# Substitutions in a nanobody against pyridoxamine 5'-phosphate oxidase

The nanobody covers a mixed surface of pyridoxamine 5'-phosphate oxidase: strands bearing arginines and hydrophobic side chains, a neighbouring loop, and an aromatic patch at a helix. All structures and binding changes here are computed by a model, and none is measured.

Target sequence: MGAAQVRSFSEIEAAFVKYVQQTVYCTMITVDRRNRPRARVVQPVWETVDERPVGWLAVFRTPIKAAHLANNAHTTYAYWHPCQDAVFVDSVSAWVDDRDTKLRAWELYRRTSPPGVGYDPHLYWSGGPDSPDYQLLRIDPWRVQVVRGSDLRSRIWAVDPRPEGRPRSRTSG

Starting nanobody: DVQLQESGGGLVQAGGSLRLSCAASGSDESVDEMGWWRQAPGKEREFVARIGGFPRLGLADSVKGRFTISIDSAENTLALQMNRLKPEDTAVYYCFADADGEYWGQGTQVTVSS

A model of the two together, with the target as the first chain:
């Protein structure tokens, strides 16, 4: 009947990985400087670091100067599969300039690319991870919701920013 | 707001090569894709190639293996390398961007003679 909040990401990690991998593409939602949502299809890759999810999104640098996420870094990534499995990731996304981090993300893309889907970054940057057109976003989730399609029950992991002594939201039905 | 300007068109013999460039001025909130479309006399504008800001590449079947779309970092342009050109590639080629709006260049003529 509602969402159940979990205590650690490990409790939903298997479902998260399964649903992300079966769906492959997601919708990335950003908020523009007029507070309007904008959406596009993207292919981030995900890993777990210190029991928290981290996402990486490779981006082409285009000749058009983009405002990027400078005005509002809050982003949502939504996966929906026709079997009704779904994942919603609410996050902050930020540009990464660090070369070593970009190399690690490049290799993660290579390791996790599904056959025939075109996740291989070499298809886009034939000169490799030092290509000047290769840009990277780091995705830092603060809330991940997985929805099981068979019964539409959901589970939520969230970073708890609440100061000591304040009431918490209830998520059970 | 974005303005797009194509260059590099011209007359070339069948089997030859041309490289088109698209320069951009201005800025936008984000850029979801850039690409090339073409229009031959008496025909509808048709898709040629795209490159997504979030990496998605696409080429029309008629140009696969012959055309390459890329970002030219040194010139800061979108490029279309056209090899093994055929008379049916004759068209006006338009640079296109899908950002906060749809933006089109004025076009550059490519003529392939037999």
């Amino acid at each position: 009947m509602g969402a159940a909040q979990v205590r650690s990401f490990s409790e939903i990690e298997a479902a998260f990985v399964k649903y992300v991998q079966q769906t492959v593409y997601c919708t990335m939602i950003t908020v523009d400087r007029r507070n309007r949502p904008r959406a596009r299809v993207v292919q981030p890759v995900w890993e777990t670091v210190d029991e928290r999810p981290v996402g990486w999104l490779a981006v082409f640098r285009t000749p058009i100067k983009a405002a990027h996420l400078a005005n509002n870094a809050h982003t949502t990534y939504a996966y929906w599969h026709p079997c009704q499995d779904a994942v919603f990731v609410d996050s902050v996304s930020a540009w990464v300039d660090d070369r070593d981090t970009k190399l690690r993300a490049w290799e993660l893309y290579r390791r996790t690319s599904p056959p025939g889907v075109g996740y291989d970054p070499h298809l886009y940057w034939s000169g490799g991870p030092d290509s000047p057109d290769y840009q990277l976003l780091r995705i830092d989730p603060w809330r991940v919701q997985v929805v099981r399609g068979s019964d539409l029950r959901s589970r939520i992991w969230a970073v708890d920013p609440r100061p000591e002594g304040r009431p918490r939201s209830r998520t059970s039905g | 707001d974005v303005q797009l300007q194509e260059s590099g068109g011209g007359l070339v013999q069948a089997g030859g090569s041309l490289r088109l460039s698209c320069a951009a001025s201005g800025s936008d909130e984000s850029v979801d894709e850039m690409g090339w479309w073409r229009q031959a006399p008496g025909k509808e504008r048709e898709f040629v190639a795209r490159i997504g800001g979030f990496p998605r590449l696409g080429l029309a079947d008629s140009v696969k293996g012959r055309f390459t779309i890329s970002i030219d970092s040194a010139e800061n342009t979108l490029a279309l390398q056209m090899n093994r050109l055929k008379p049916e590639d004759t068209a006006v080629y338009y640079c296109f961007a899908d950002a906060d709006g749809e933006y089109w260049g004025q076009g550059t003529q490519v003529t392939v003679s037999s």

Residues are numbered sequentially along each chain, without an antibody numbering scheme. Every substitution is in the nanobody and is judged against the current lead, the best design so far, which at first is the starting sequence.

## Trial 1: E29L

What happens when a CDR1 glutamate becomes leucine?

Prediction: Binding weakens. Nanobody E29 forms a salt bridge with target R33, lies against target D32 and shares a backbone hydrogen bond with target H68. Leucine only grazes target A66 and A67. The salt bridge from nanobody D100 to target R38 also goes, as does the contact of nanobody P55 with target W125. An acid probably suits this spot because it can pair with arginine.

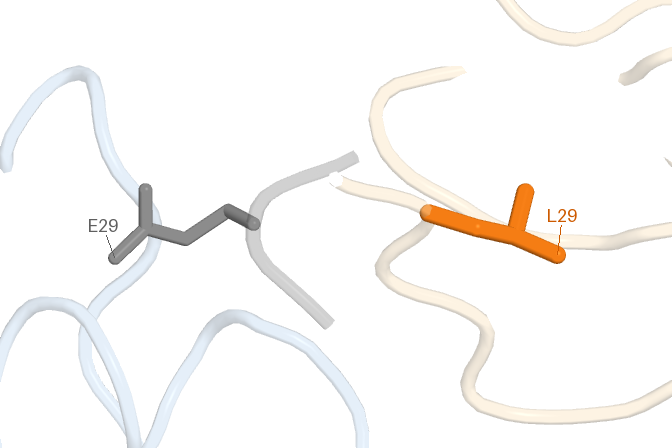
E29L, with the old binder laid onto the new pose, the old side chain gray and the new one orange; target residues, blue in these close-ups, are too distant to be drawn here. Here and below, any dashes link polar atoms that lie close in one sampled model; the discussion ignores those that don't recur across predictions.

## Trial 2: S30K

How does lysine fare in place of the next CDR1 residue, a serine?

Prediction: The substitution is severely damaging. Nanobody S30 hydrogen-bonds to target R40, whereas the lysine variant cannot be placed reliably on the target. A long, positively charged side chain may be repelled by the nearby arginines.

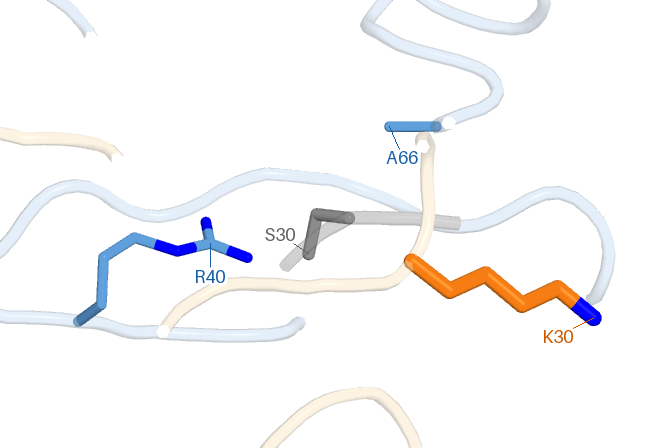
S30K laid onto the earlier design's pose, with target R40 and A66.

## Trial 3: G53S+F54D

What follows from putting serine and aspartate side by side in CDR2?

Prediction: Binding is much weaker, and the model finds no dependable arrangement. In the current lead, G53 makes a backbone hydrogen bond with target F60, while F54 nestles among target M28, R40, V42, L57 and V59. Burying a charge in that largely hydrophobic pocket would be costly, although this trial cannot separate the two substitutions.

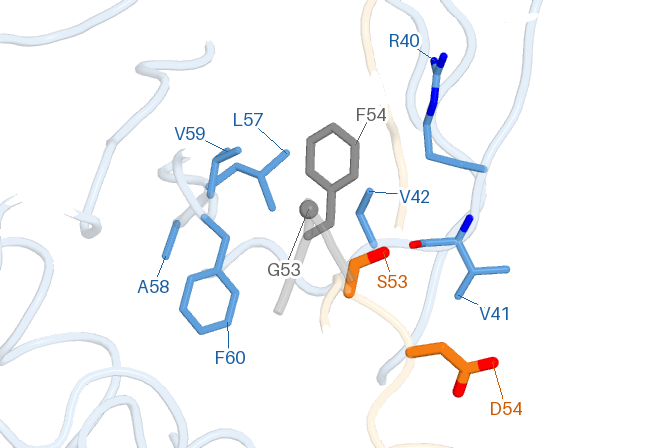
G53S+F54D laid onto the earlier design's pose, with target R40, V42, L57, V59 and F60 among the residues drawn.

## Trial 4: L57N

What does it mean for CDR2 to exchange a leucine for a polar asparagine?

Prediction: The substitution is tolerated, with binding about unchanged. Nanobody L57 rests against target Y124, and asparagine touches target F60 instead. One aromatic neighbour seems to stand in for another. With no gain, the current lead keeps leucine.

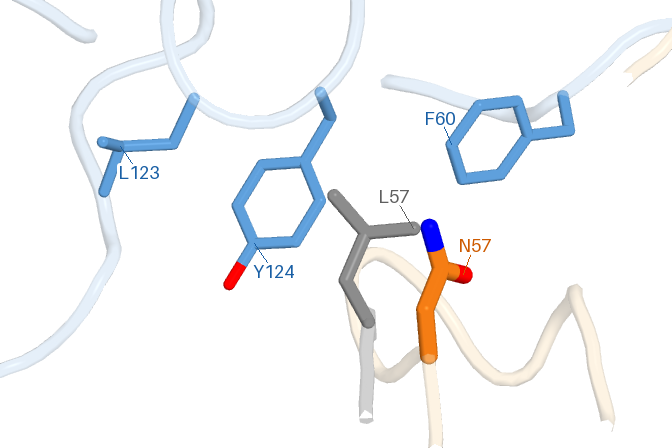
L57N with target F60, L123 and Y124.

## Trial 5: F54L

How does leucine compare with phenylalanine at this CDR2 position?

Prediction: It weakens binding sharply, leaving the nanobody's placement uncertain. Leucine is still hydrophobic, but it is smaller and lacks a flat ring. The pocket around target M28, V42 and V59 apparently needs that size or shape, and an aromatic face may also suit target R40.

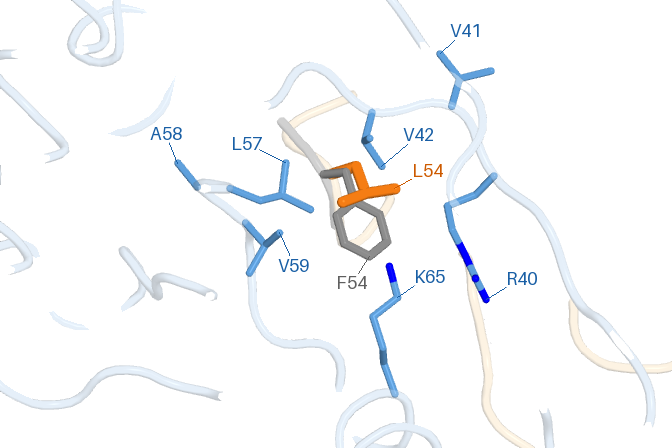
F54L with target R40, V42, L57 and V59 among the surrounding residues.

## Trial 6: D100Q

What is the effect of glutamine in place of a CDR3 aspartate?

Prediction: The change is damaging. Nanobody D100 forms salt bridges with target R36 and R38, while neutral glutamine only brushes these arginines and their neighbours. As with E29L, losing an acid beside target arginines is the likely cost.

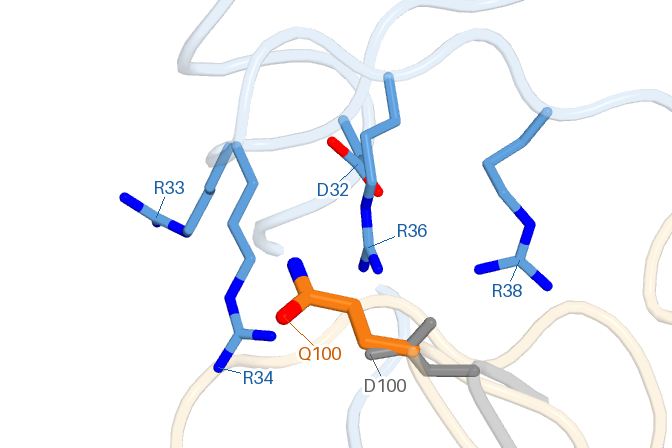
D100Q with target D32, R33, R34, R36 and R38.

## Trial 7: I51N+G52Q

How does the nanobody respond to two amide side chains at the start of CDR2?

Prediction: The pair is highly damaging, and no trustworthy complex emerges. Nanobody I51 leans on target F60, which G52 only skims. Asparagine gives up hydrophobic surface, and glutamine adds bulk where there was no side chain. Either or both could be responsible.

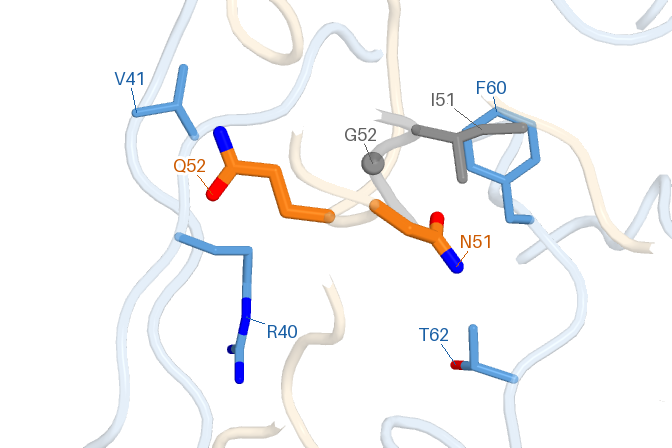
I51N+G52Q with target R40, V41, F60 and T62.

## Trial 8: F54P

What does proline do in place of the CDR2 phenylalanine?

Prediction: Binding weakens greatly, again without a reliable placement. Proline's small ring is unlikely to fill the pocket on the target's strands, and it restricts the loop's backbone. Together with F54L, this suggests that the pocket depends on a large aromatic side chain.

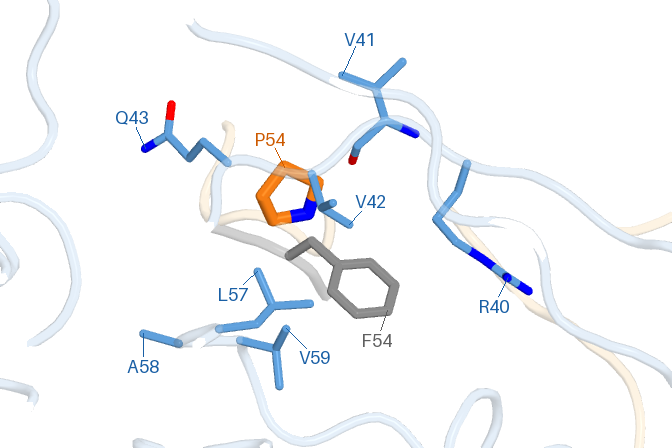
F54P with target R40, V42, Q43, L57 and V59 among the residues drawn.

## Trial 9: G26L

What happens when a CDR1 glycine becomes leucine?

Prediction: The substitution weakens binding. Nanobody G26 is only lightly in touch with target I64 and K65, and leucine finds no lasting partner. Nanobody V2 and A24 lose contact with target I64, and E29 loses its salt bridge to target R33. Glycine may allow a loop shape that these other contacts need.

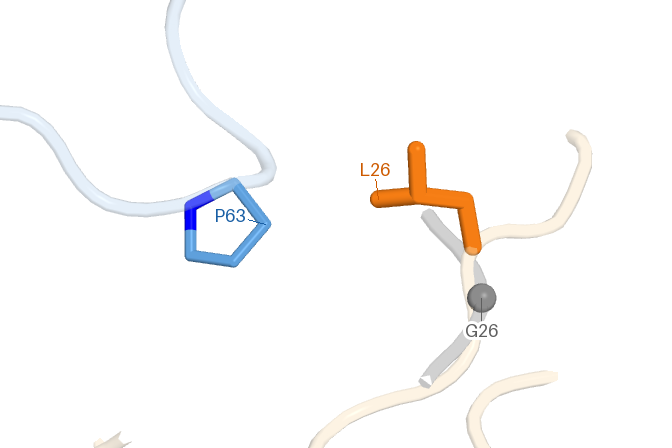
G26L with target P63.

## Trial 10: G53L

What happens when a CDR2 glycine becomes leucine?

Prediction: The substitution is advantageous. Position 53 keeps its backbone hydrogen bond with target F60, and the new side chain settles against target T62, plausibly filling spare room. In CDR1, G26 gains a backbone hydrogen bond with target K65. Nanobody E29 gains a hydrogen bond to the backbone of target R33, though it also approaches the like charge of target D32. G53L is carried forward in the current lead.

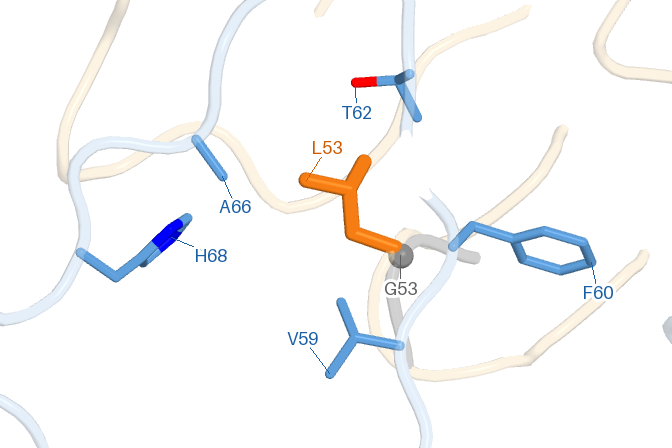
G53L with target V59, F60, T62, A66 and H68.

## Trial 11: A99P

How does proline compare with alanine in CDR3?

Prediction: It is very damaging. The backbone of nanobody A99 hydrogen-bonds to target R38, whereas proline holds no consistent contact. Nanobody G26, S27 and D28 also lose their hold on target K65, despite new contacts from D28 to target R33 and from S30 to target H68. Proline's rigidity may disturb how the loops sit together.

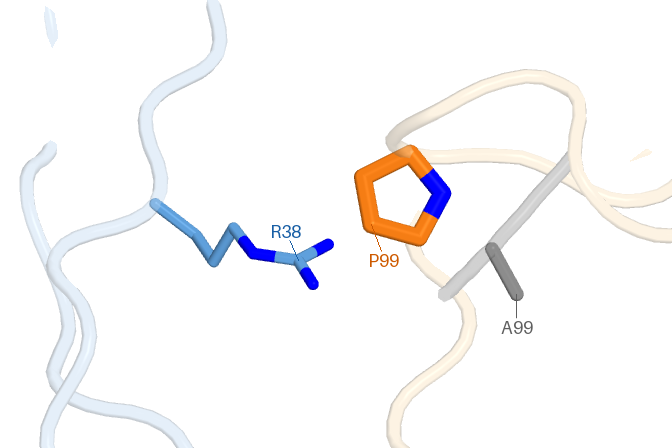
A99P with target R38.

## Trial 12: D28W

What comes of replacing a CDR1 aspartate with tryptophan?

Prediction: Binding becomes far weaker. Nanobody D28 makes backbone hydrogen bonds with target K65 and A67. Tryptophan lies against target P63 instead, and the nanobody shifts. New backbone bonds join nanobody V31 to target I64 and nanobody L53 to target V41, but framework residues V2 and A24 lose their contacts with the target loop. The bulky ring seems incompatible with the earlier fit.

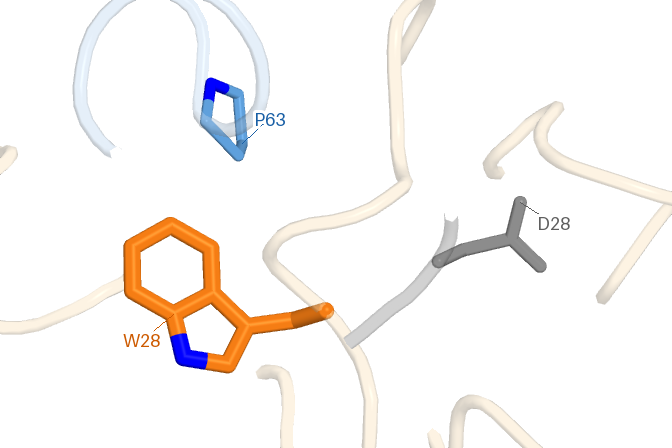
D28W with target P63, the old binder laid onto the new pose.

## Trial 13: G26Y+L57I

What is the combined effect of tyrosine in CDR1 and isoleucine in CDR2?

Prediction: Together they weaken binding considerably. Tyrosine touches target K65 but lacks the backbone hydrogen bond that G26 makes there, while isoleucine preserves the contact with target Y124. Nanobody V2 and A24 come away from the target loop, and gains at target F60, I64 and H68 evidently do not compensate. Earlier trials make position 26 the likelier cause, but neither substitution is tested alone.

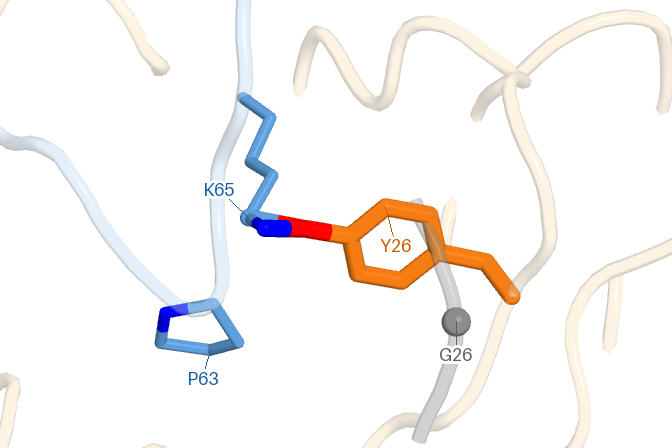
G26Y with target P63 and K65.

## Trial 14: G26L

What does this substitution do now that the current lead contains L53?

Prediction: It is strongly damaging. Leucine gives up the backbone bond to target K65 and forms no stable contact of its own. Nanobody S27 and D28 also lose K65, and A24 loses target P63, although P55 reaches target Y119. Every variant that adds bulk at position 26 loosens the hold on this target loop, which suggests that glycine's small size or flexibility matters.

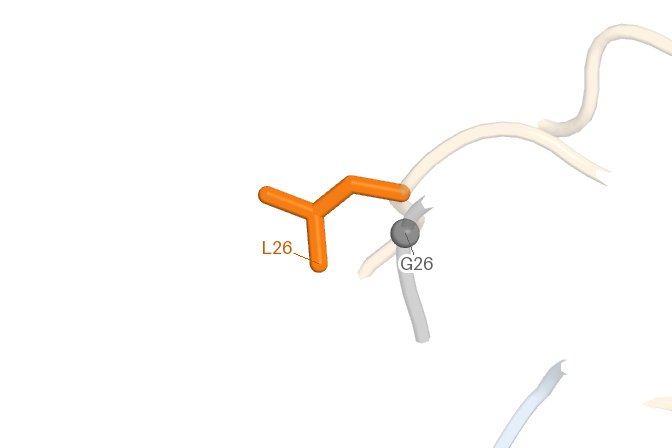
G26L, with no target residue near enough to be drawn.

## Trial 15: S30H+D32E

How does CDR1 fare with histidine for serine and glutamate for aspartate?

Prediction: The pair strengthens binding greatly. In the current lead, S30 hydrogen-bonds to target R38. Histidine instead hydrogen-bonds to target D32 and lies against both D32 and R38. Being mostly neutral, it may fit among arginines more easily than the lysine tried earlier.

Nanobody E32 keeps the salt bridge to target R40 but drops aspartate's hydrogen bond to target H68. Nanobody L57 gains contact with target F60, while A24, R56 and A99 lose contacts with target I64, V41 and R38, respectively. The credit cannot be divided between the substitutions, and both are carried forward.

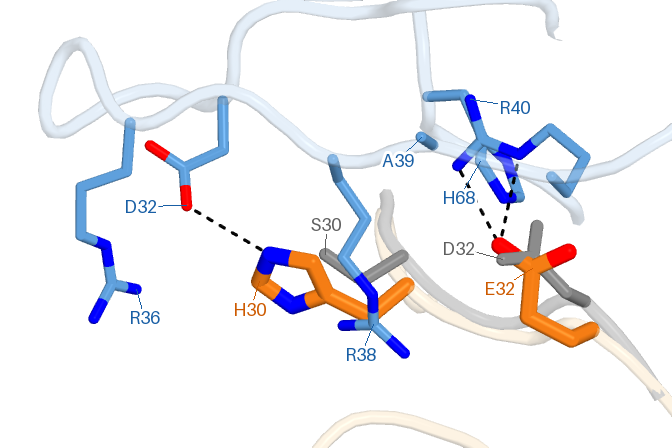
S30H+D32E with target D32, R36, R38, A39, R40 and H68.

## The resulting design

The best design is S30H+D32E+G53L. Its interface is modelled with confidence, and it is predicted to bind much more strongly than the starting nanobody.

Final nanobody: DVQLQESGGGLVQAGGSLRLSCAASGSDEHVEEMGWWRQAPGKEREFVARIGLFPRLGLADSVKGRFTISIDSAENTLALQMNRLKPEDTAVYYCFADADGEYWGQGTQVTVSS

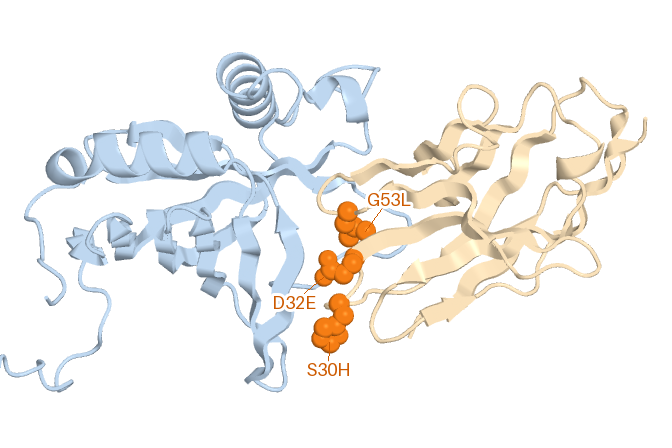
The whole final complex, with the target pale blue, the nanobody pale orange and the side chains that differ from the start as orange spheres.

## What this target wants from a binder

On the hydrophobic side, the predictions favor phenylalanine at nanobody position 54, in the pocket of target M28, R40, V42, L57 and V59. They also favor leucine at 53, against target T62. Nanobody I51 and P55 cover target F60, while position 57 tolerates a polar asparagine.

On the charged side, they favor acids facing arginines: nanobody E29 at target R33, and D100, which starts out paired with target R36 and R38, although those salt bridges are not evident in the final model. Histidine at 30 and glutamate at 32 are favored as a pair, meeting target D32, R38 and R40.

Along the target loop from P63 to H68, the predictions favor keeping nanobody G26 and D28, whose backbones bond to target K65. They argue against bulky side chains at 26 or 28, lysine at 30, proline at 99, amides at 51 and 52 together, and smaller, non-aromatic residues at 54.